# Designing a minibinder for a NUDIX domain protein

The target is a NUDIX domain-containing protein from Verrucomicrobiota.

Target sequence: MKRLTEYHGWVRRRGNVLLEQSHQRWRGLWILPRLLSRPLGSEPLHASEFPFTHHRITLEVFGVGEAPVAEESQRWFALDELAATPVPSPHRRALTALLGN

Starting binder: NDEEEDEELFRRVKISQITNYRLYRLFRQSRRGEGSPREIYRQAKRIVDRNRSKFTNPEDLESVEIKLRALKRRADQ

The predicted pose of the binder on its target:
Amino acid sequence: MKRLTEYHGWVRRRGNVLLEQSHQRWRGLWILPRLLSRPLGSEPLHASEFPFTHHRITLEVFGVGEAPVAEESQRWFALDELAATPVPSPHRRALTALLGN
Amino acid sequence: NDEEEDEELFRRVKISQITNYRLYRLFRQSRRGEGSPREIYRQAKRIVDRNRSKFTNPEDLESVEIKLRALKRRADQ
Repeated sequence: MKRLTEYHGWVRRRGNVLLEQSHQRWRGLWILPRLLSRPLGSEPLHASEFPFTHHRITLEVFGVGEAPVAEESQRWFALDELAATPVPSPHRRALTALLGN
Repeated sequence: NDEEEDEELFRRVKISQITNYRLYRLFRQSRRGEGSPREIYRQAKRIVDRNRSKFTNPEDLESVEIKLRALKRRADQ
């Protein structure tokens, strides 16, 4: 079994959360936006592990200081929209944890 | 290889880490022949145009523009 770490961003603007549609795993579902690399000198706000196919994936979520302009397949979600938004379980757990803080 | 070169470039571009991943993925999709070349070019060009002022290293902007021209050539075929 291979182990991978994936880095995702937590960014809020006017009370909304930025999500993006996955193009790979869980294609079409909404996930926290991917980061290209682990932010230097930062600790994750949330970390968990989940299995997927032949991998054990560590999901690390970091605060992103500057909110980007949402591009296509990215969208700002109001908190009351999230319950009806199709989000895969590991990302749902991260949202719940980060919003309960 | 070309994907590694792209990753190194977009890791040092200071737009935002979310946007940098987005650009990297679009170029990767193009190299792998995934999706519509015209749509990939349109999205990549839009992102670069919106963020031109955030390229603090002009060599990085030039590298991205060279890559955009390659995407455009594929889109025009």

All structures and binding outcomes described here are computed predictions, not measurements.

## The first three helices

The first variant changes binder phenylalanine 10 and isoleucine 18 to glutamate. The pair is predicted to be very harmful, leaving no reliable binding mode. Phe10, in helix 1, only grazes target Leu36, whereas Ile18, in helix 2, rests against target Pro33, Val64 and Pro68. That nonpolar patch probably accommodates a charge poorly.

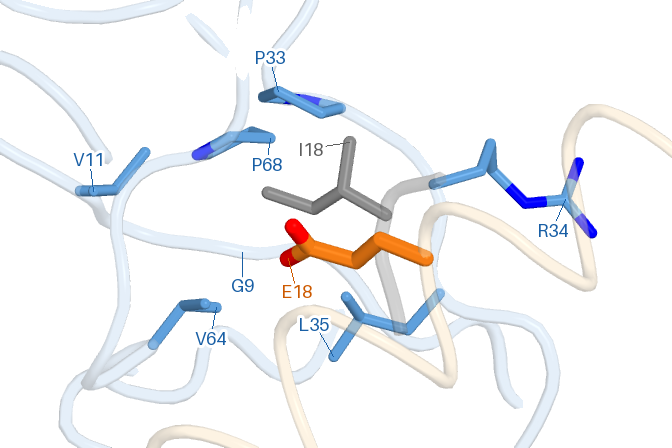
Isoleucine 18 to glutamate, overlaid on the earlier pose, with the old side chain gray, the new one orange and target residues, including Pro33, Val64 and Pro68, blue. In every panel, a dashed line is a polar contact in that particular model; only those that persist from model to model count as bonds in the text.

Changing valine 13 to glutamate and lysine 54 to tyrosine is predicted to be strongly deleterious, with no dependable complex. The contacts do not explain why: the binder's loop residue Val13 has no steady partner, and Lys54, in helix 3, only brushes target Glu66.

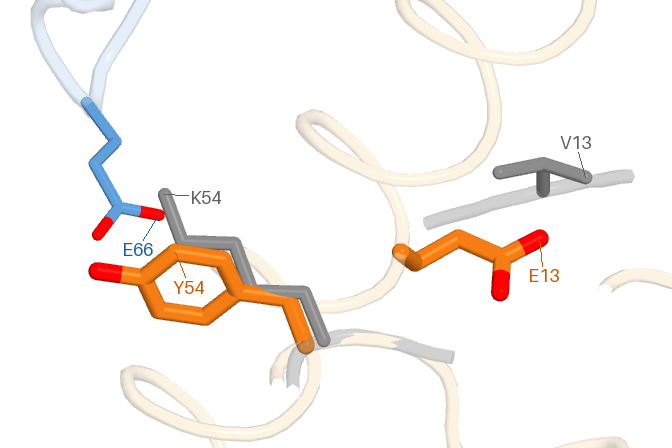
Valine 13 to glutamate and lysine 54 to tyrosine, overlaid on the earlier pose, with target Glu66.

Arginine 50 to lysine, in helix 3, is predicted to be harmful. Arg50 lies against target Val69 and forms a salt bridge with Glu71, while lysine scarcely reaches either. Arginine's longer reach seems to matter, and a new hydrogen bond from binder Tyr21 to target Arg34 does not compensate.

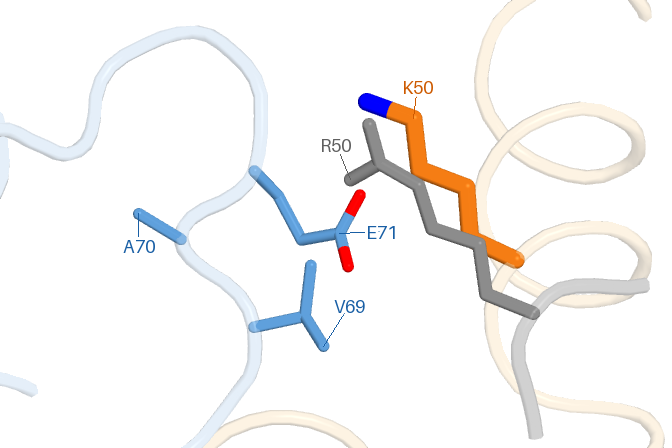
Arginine 50 to lysine, beside target Val69 and Glu71.

Next come glutamine 17 to aspartate and isoleucine 18 to arginine, together predicted to be very harmful. Gln17 normally touches target Leu35 and Pro39 and hydrogen-bonds to the Ser37 backbone, but this variant cannot be placed reliably. Both substitutions bring charge to a largely nonpolar surface, a likely mismatch.

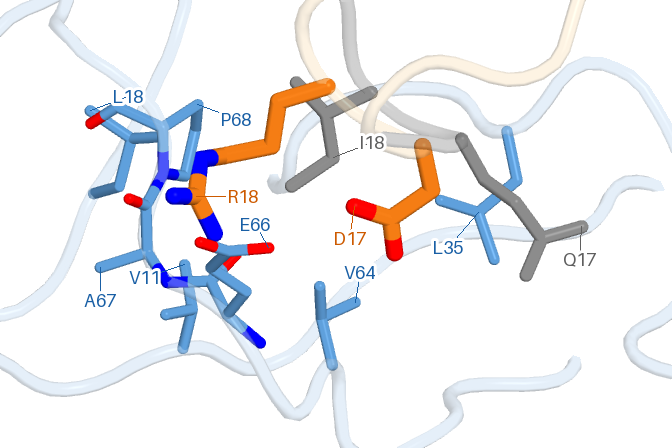
Glutamine 17 to aspartate and isoleucine 18 to arginine, overlaid on the earlier pose near target Leu35, Val64 and Pro68.

Glutamine 17 to proline with asparagine 20 to glutamine is predicted to be highly beneficial, and this becomes the best design so far. Pro17 gives up the bond to target Ser37 and sits against Leu35 and Val64. Gln20 reaches target Leu36, where the shorter asparagine has no steady contact. Proline may also stiffen the start of helix 2, though either substitution could account for the gain.

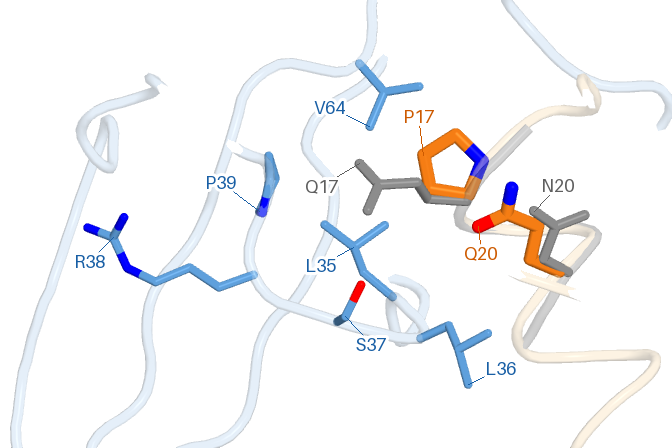
Glutamine 17 to proline and asparagine 20 to glutamine, with target Leu35, Leu36, Ser37 and Val64.

Phenylalanine 10 to leucine is predicted to be neutral and is not kept. Both side chains only skim target Leu36, suggesting that the ring adds little. Elsewhere, binder Arg22 gains contact with target Gln74.

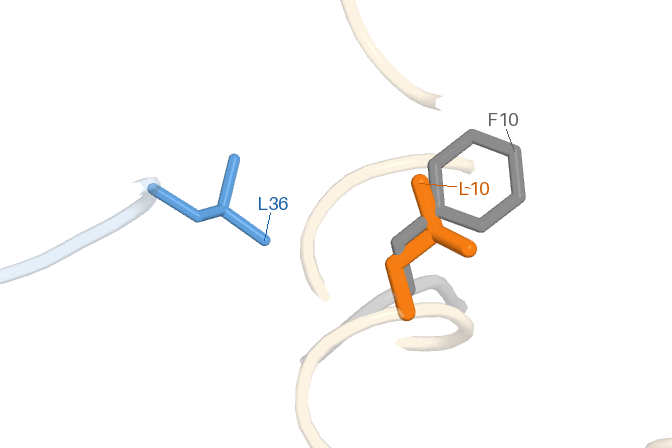
Phenylalanine 10 to leucine, near target Leu36.

## Around the target's acidic loop

The variant with isoleucine 18 to alanine and arginine 22 to aspartate is predicted to be severely deleterious, with no convincing placement. Alanine removes most of the side chain that meets the nonpolar patch. Aspartate puts negative charge where Arg22 touches target Glu72 and bonds to its backbone. Lost packing, repulsion or both could be responsible.

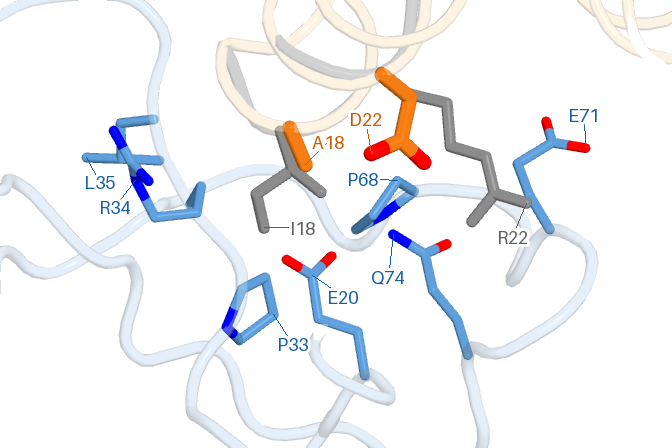
Isoleucine 18 to alanine and arginine 22 to aspartate, overlaid on the earlier pose near target Glu20, Pro33, Pro68 and Glu71.

Changing binder glutamate 39 to aspartate and leucine 71 to methionine is predicted to be helpful, and both are carried forward. Glu39, in helix 3, sits close to target Glu72, and the shorter aspartate draws back, plausibly easing repulsion. Binder Arg22 also picks up target Gln74. Neither residue at binder position 71, in helix 4, steadily contacts the target, but an indirect contribution remains possible.

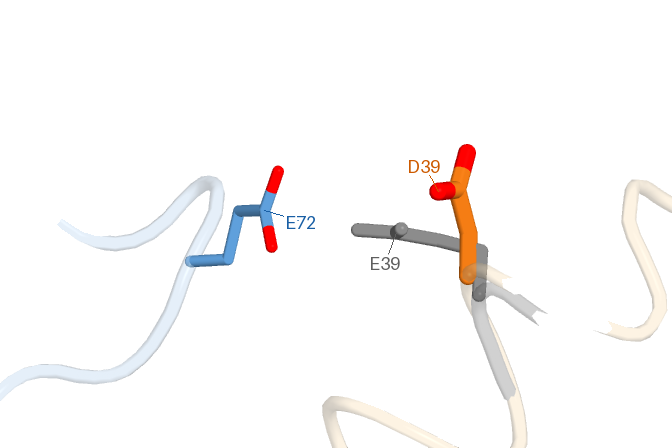
Glutamate 39 to aspartate, with target Glu72.

Arginine 22 to glutamine, made alone, is predicted to be beneficial and joins the best design so far. Gln22 trades the bond to the target's Glu72 backbone for hydrogen bonds to Glu20 and Ser73, while nestling against Glu71 and Gln74. A compact amide that both donates and accepts hydrogen bonds apparently suits this site better than a long, positive side chain. Binder Arg11, Ile18 and Arg25 also gain contacts with target Ser37, Leu18 and Ser73, respectively.

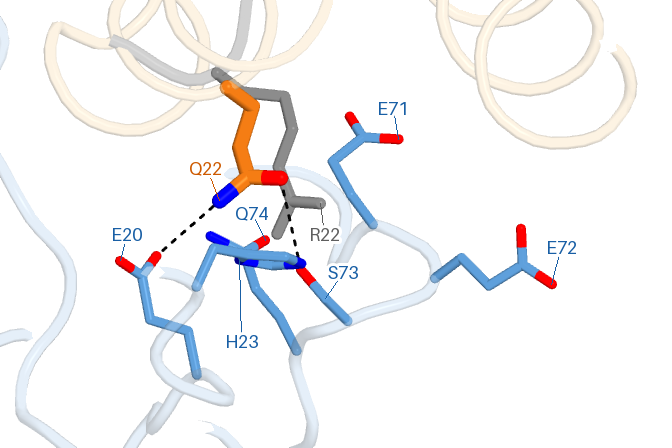
Arginine 22 to glutamine, among target Glu20, Glu71, Glu72, Ser73 and Gln74.

## Helix 2 and its neighbors

Together, proline 17 to arginine and threonine 19 to leucine are predicted to be very harmful, and no trustworthy complex emerges. In the best design so far, Pro17 touches target Leu35 and shares a backbone hydrogen bond with Leu36, while Thr19 only grazes target Pro68 and Glu71. A bulky charge at position 17 is the likelier cause, though it is not tested alone.

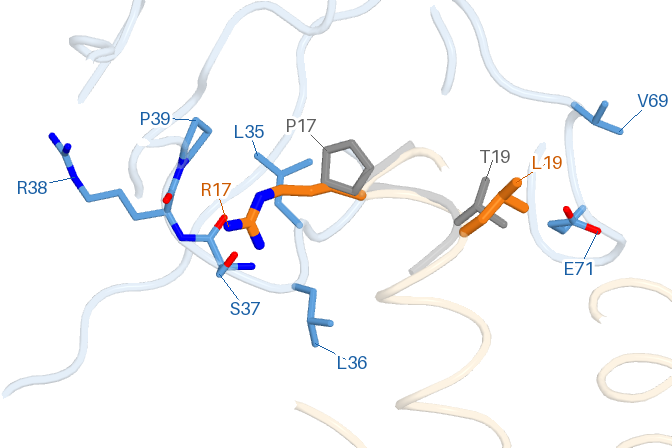
Proline 17 to arginine and threonine 19 to leucine, overlaid on the earlier pose near target Leu35, Leu36 and Glu71.

Tyrosine 21 to phenylalanine is predicted to be strongly deleterious, leaving the binder's position uncertain. Tyr21 lies along target Arg34, Leu35 and Leu36 and hydrogen-bonds to Arg34. Phenylalanine lacks only the hydroxyl, which suggests that this polar tip helps anchor the current design.

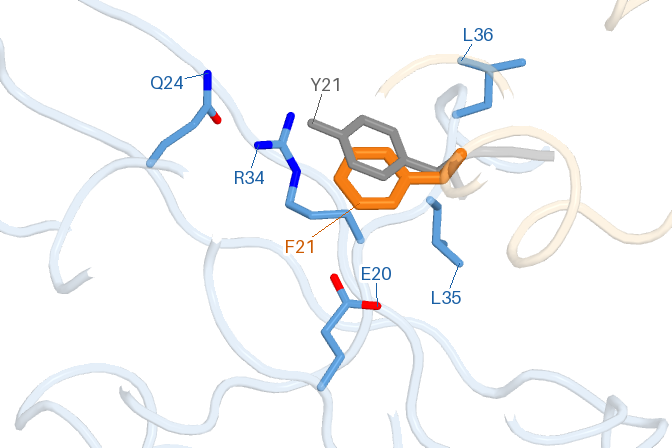
Tyrosine 21 to phenylalanine, overlaid on the earlier pose beside target Arg34, Leu35 and Leu36.

Pairing glutamate 7 to lysine with glutamine 22 to phenylalanine is predicted to be very harmful, with no credible docking. Phenylalanine cannot reproduce the amide's hydrogen bonds to target Glu20 and Ser73. Reversing the charge of Glu7, which leans on target Leu36 from helix 1, may also contribute.

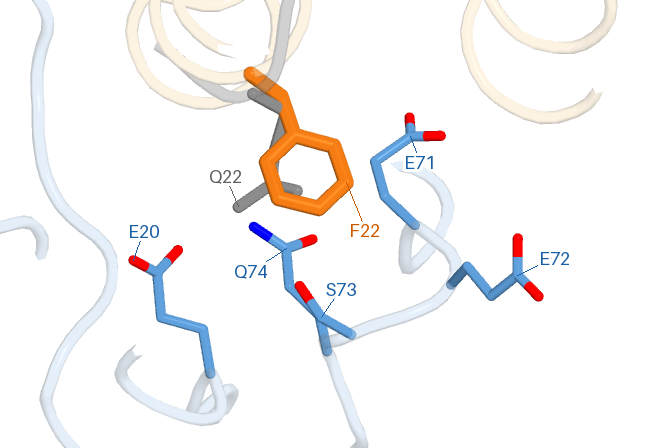
Glutamine 22 to phenylalanine, with target Glu20, Ser73 and Gln74.

For arginine 11 to threonine plus tyrosine 21 to glutamate, the effect is predicted to be severely deleterious, again without a reliable complex. Threonine is probably too short to replace Arg11 against target Leu36 and Ser37, and glutamate offers charge where the ring of Tyr21 covers the target's leucines.

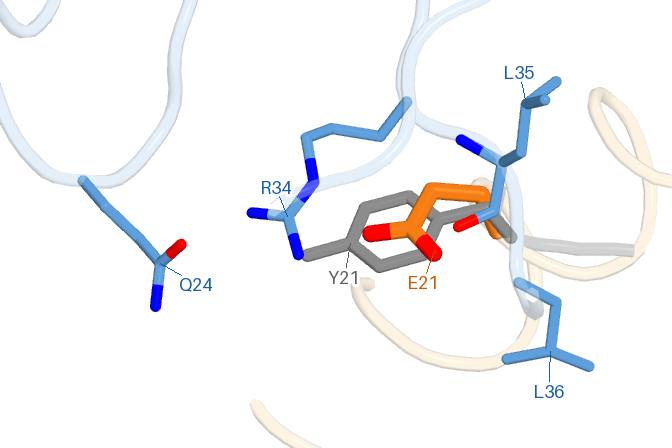
Tyrosine 21 to glutamate, overlaid on the earlier pose near target Arg34, Leu35 and Leu36.

Proline 17 to aspartate with glutamine 29 to arginine is predicted to be very harmful. Asp17 still touches target Leu35 but lacks the backbone bond to Leu36, and Arg29 loses a faint contact with target His23. Binder Tyr21 loses its bond to target Arg34, Gln22 exchanges target Glu20 for bonds to Val69 and Gln74, and Ile18 shifts from target Leu35 to Val11. Helix 2 appears to settle less favorably.

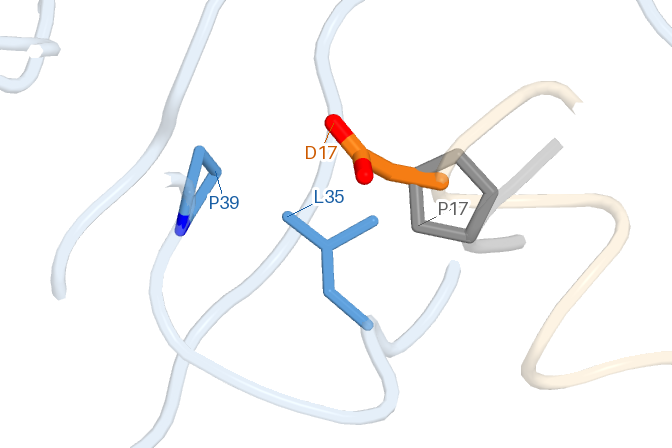
Proline 17 to aspartate, beside target Leu35 and Pro39.

Changing serine 16 to glutamine and tyrosine 21 to tryptophan is predicted to be strongly deleterious. Gln16, in the loop before helix 2, gains a hydrogen bond to the target's Glu66 backbone. Trp21 keeps tyrosine's packing partners but bonds to target Glu20 instead of Arg34, and binder Ile18 loses target Leu18. The larger ring may disturb the fit despite the new bonds.

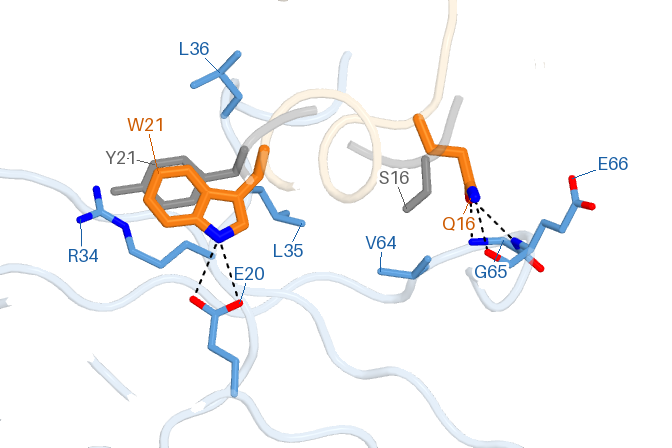
Serine 16 to glutamine and tyrosine 21 to tryptophan, with target Glu20, Arg34 and Glu66.

Isoleucine 18 to methionine with glutamine 43 to asparagine is predicted to be harmful. Met18 keeps most of the nonpolar patch but misses target Val64, while position 43, in helix 3, still touches target Glu72. Binder Tyr21 loses its bond to target Arg34, Gln22 its contact with Gln74, and Arg42 its salt bridge to Glu72. New contacts from binder Arg25 and Arg28 to target Glu72 and Gln24 do not compensate. Branched isoleucine may seat the helix better, although the two substitutions cannot be separated.

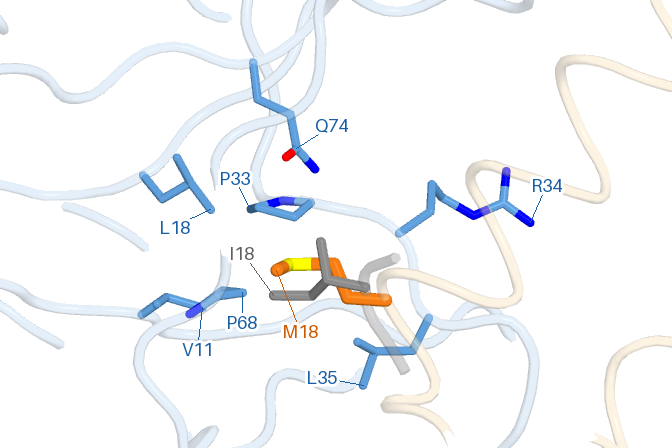
Isoleucine 18 to methionine, among target Leu18, Pro33, Leu35 and Pro68.

## The whole interface

The best design overall carries glutamine 17 to proline, asparagine 20 to glutamine, arginine 22 to glutamine, glutamate 39 to aspartate and leucine 71 to methionine. Relative to the start, this set is predicted to be highly beneficial, and the interface is modelled with confidence.

Final binder: NDEEEDEELFRRVKISPITQYQLYRLFRQSRRGEGSPRDIYRQAKRIVDRNRSKFTNPEDLESVEIKLRAMKRRADQ

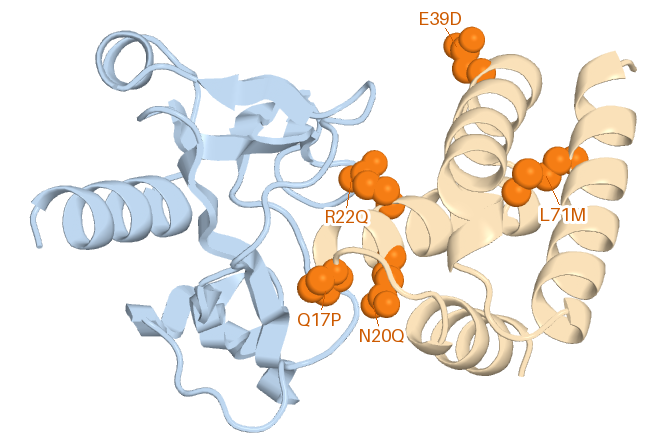
The final complex, with the target pale blue, the binder pale orange and side chains that differ from the start as orange spheres.

The predictions favor an interface centered on binder helix 2. On the nonpolar side, that means isoleucine at 18 against target Leu18, Pro33, Leu35, Val64 and Pro68, with the pairing of Pro17 and Gln20 against target Leu35 and Leu36. Position 21 favors tyrosine, with a ring for packing and a hydroxyl for target Arg34. Position 22 favors glutamine, whose amide reaches target Glu20 and Ser73.

From helix 3, the favored design offers Arg42 and Arg50 to target Glu72 and Glu71, and keeps its own negative charge back from that loop. The predictions argue against lysine at binder position 50 and phenylalanine at 21. Less directly, because the evidence comes from paired substitutions, they also discourage charge at 17 or 18, alanine or methionine at 18, glutamate or tryptophan at 21, and aspartate or phenylalanine at 22.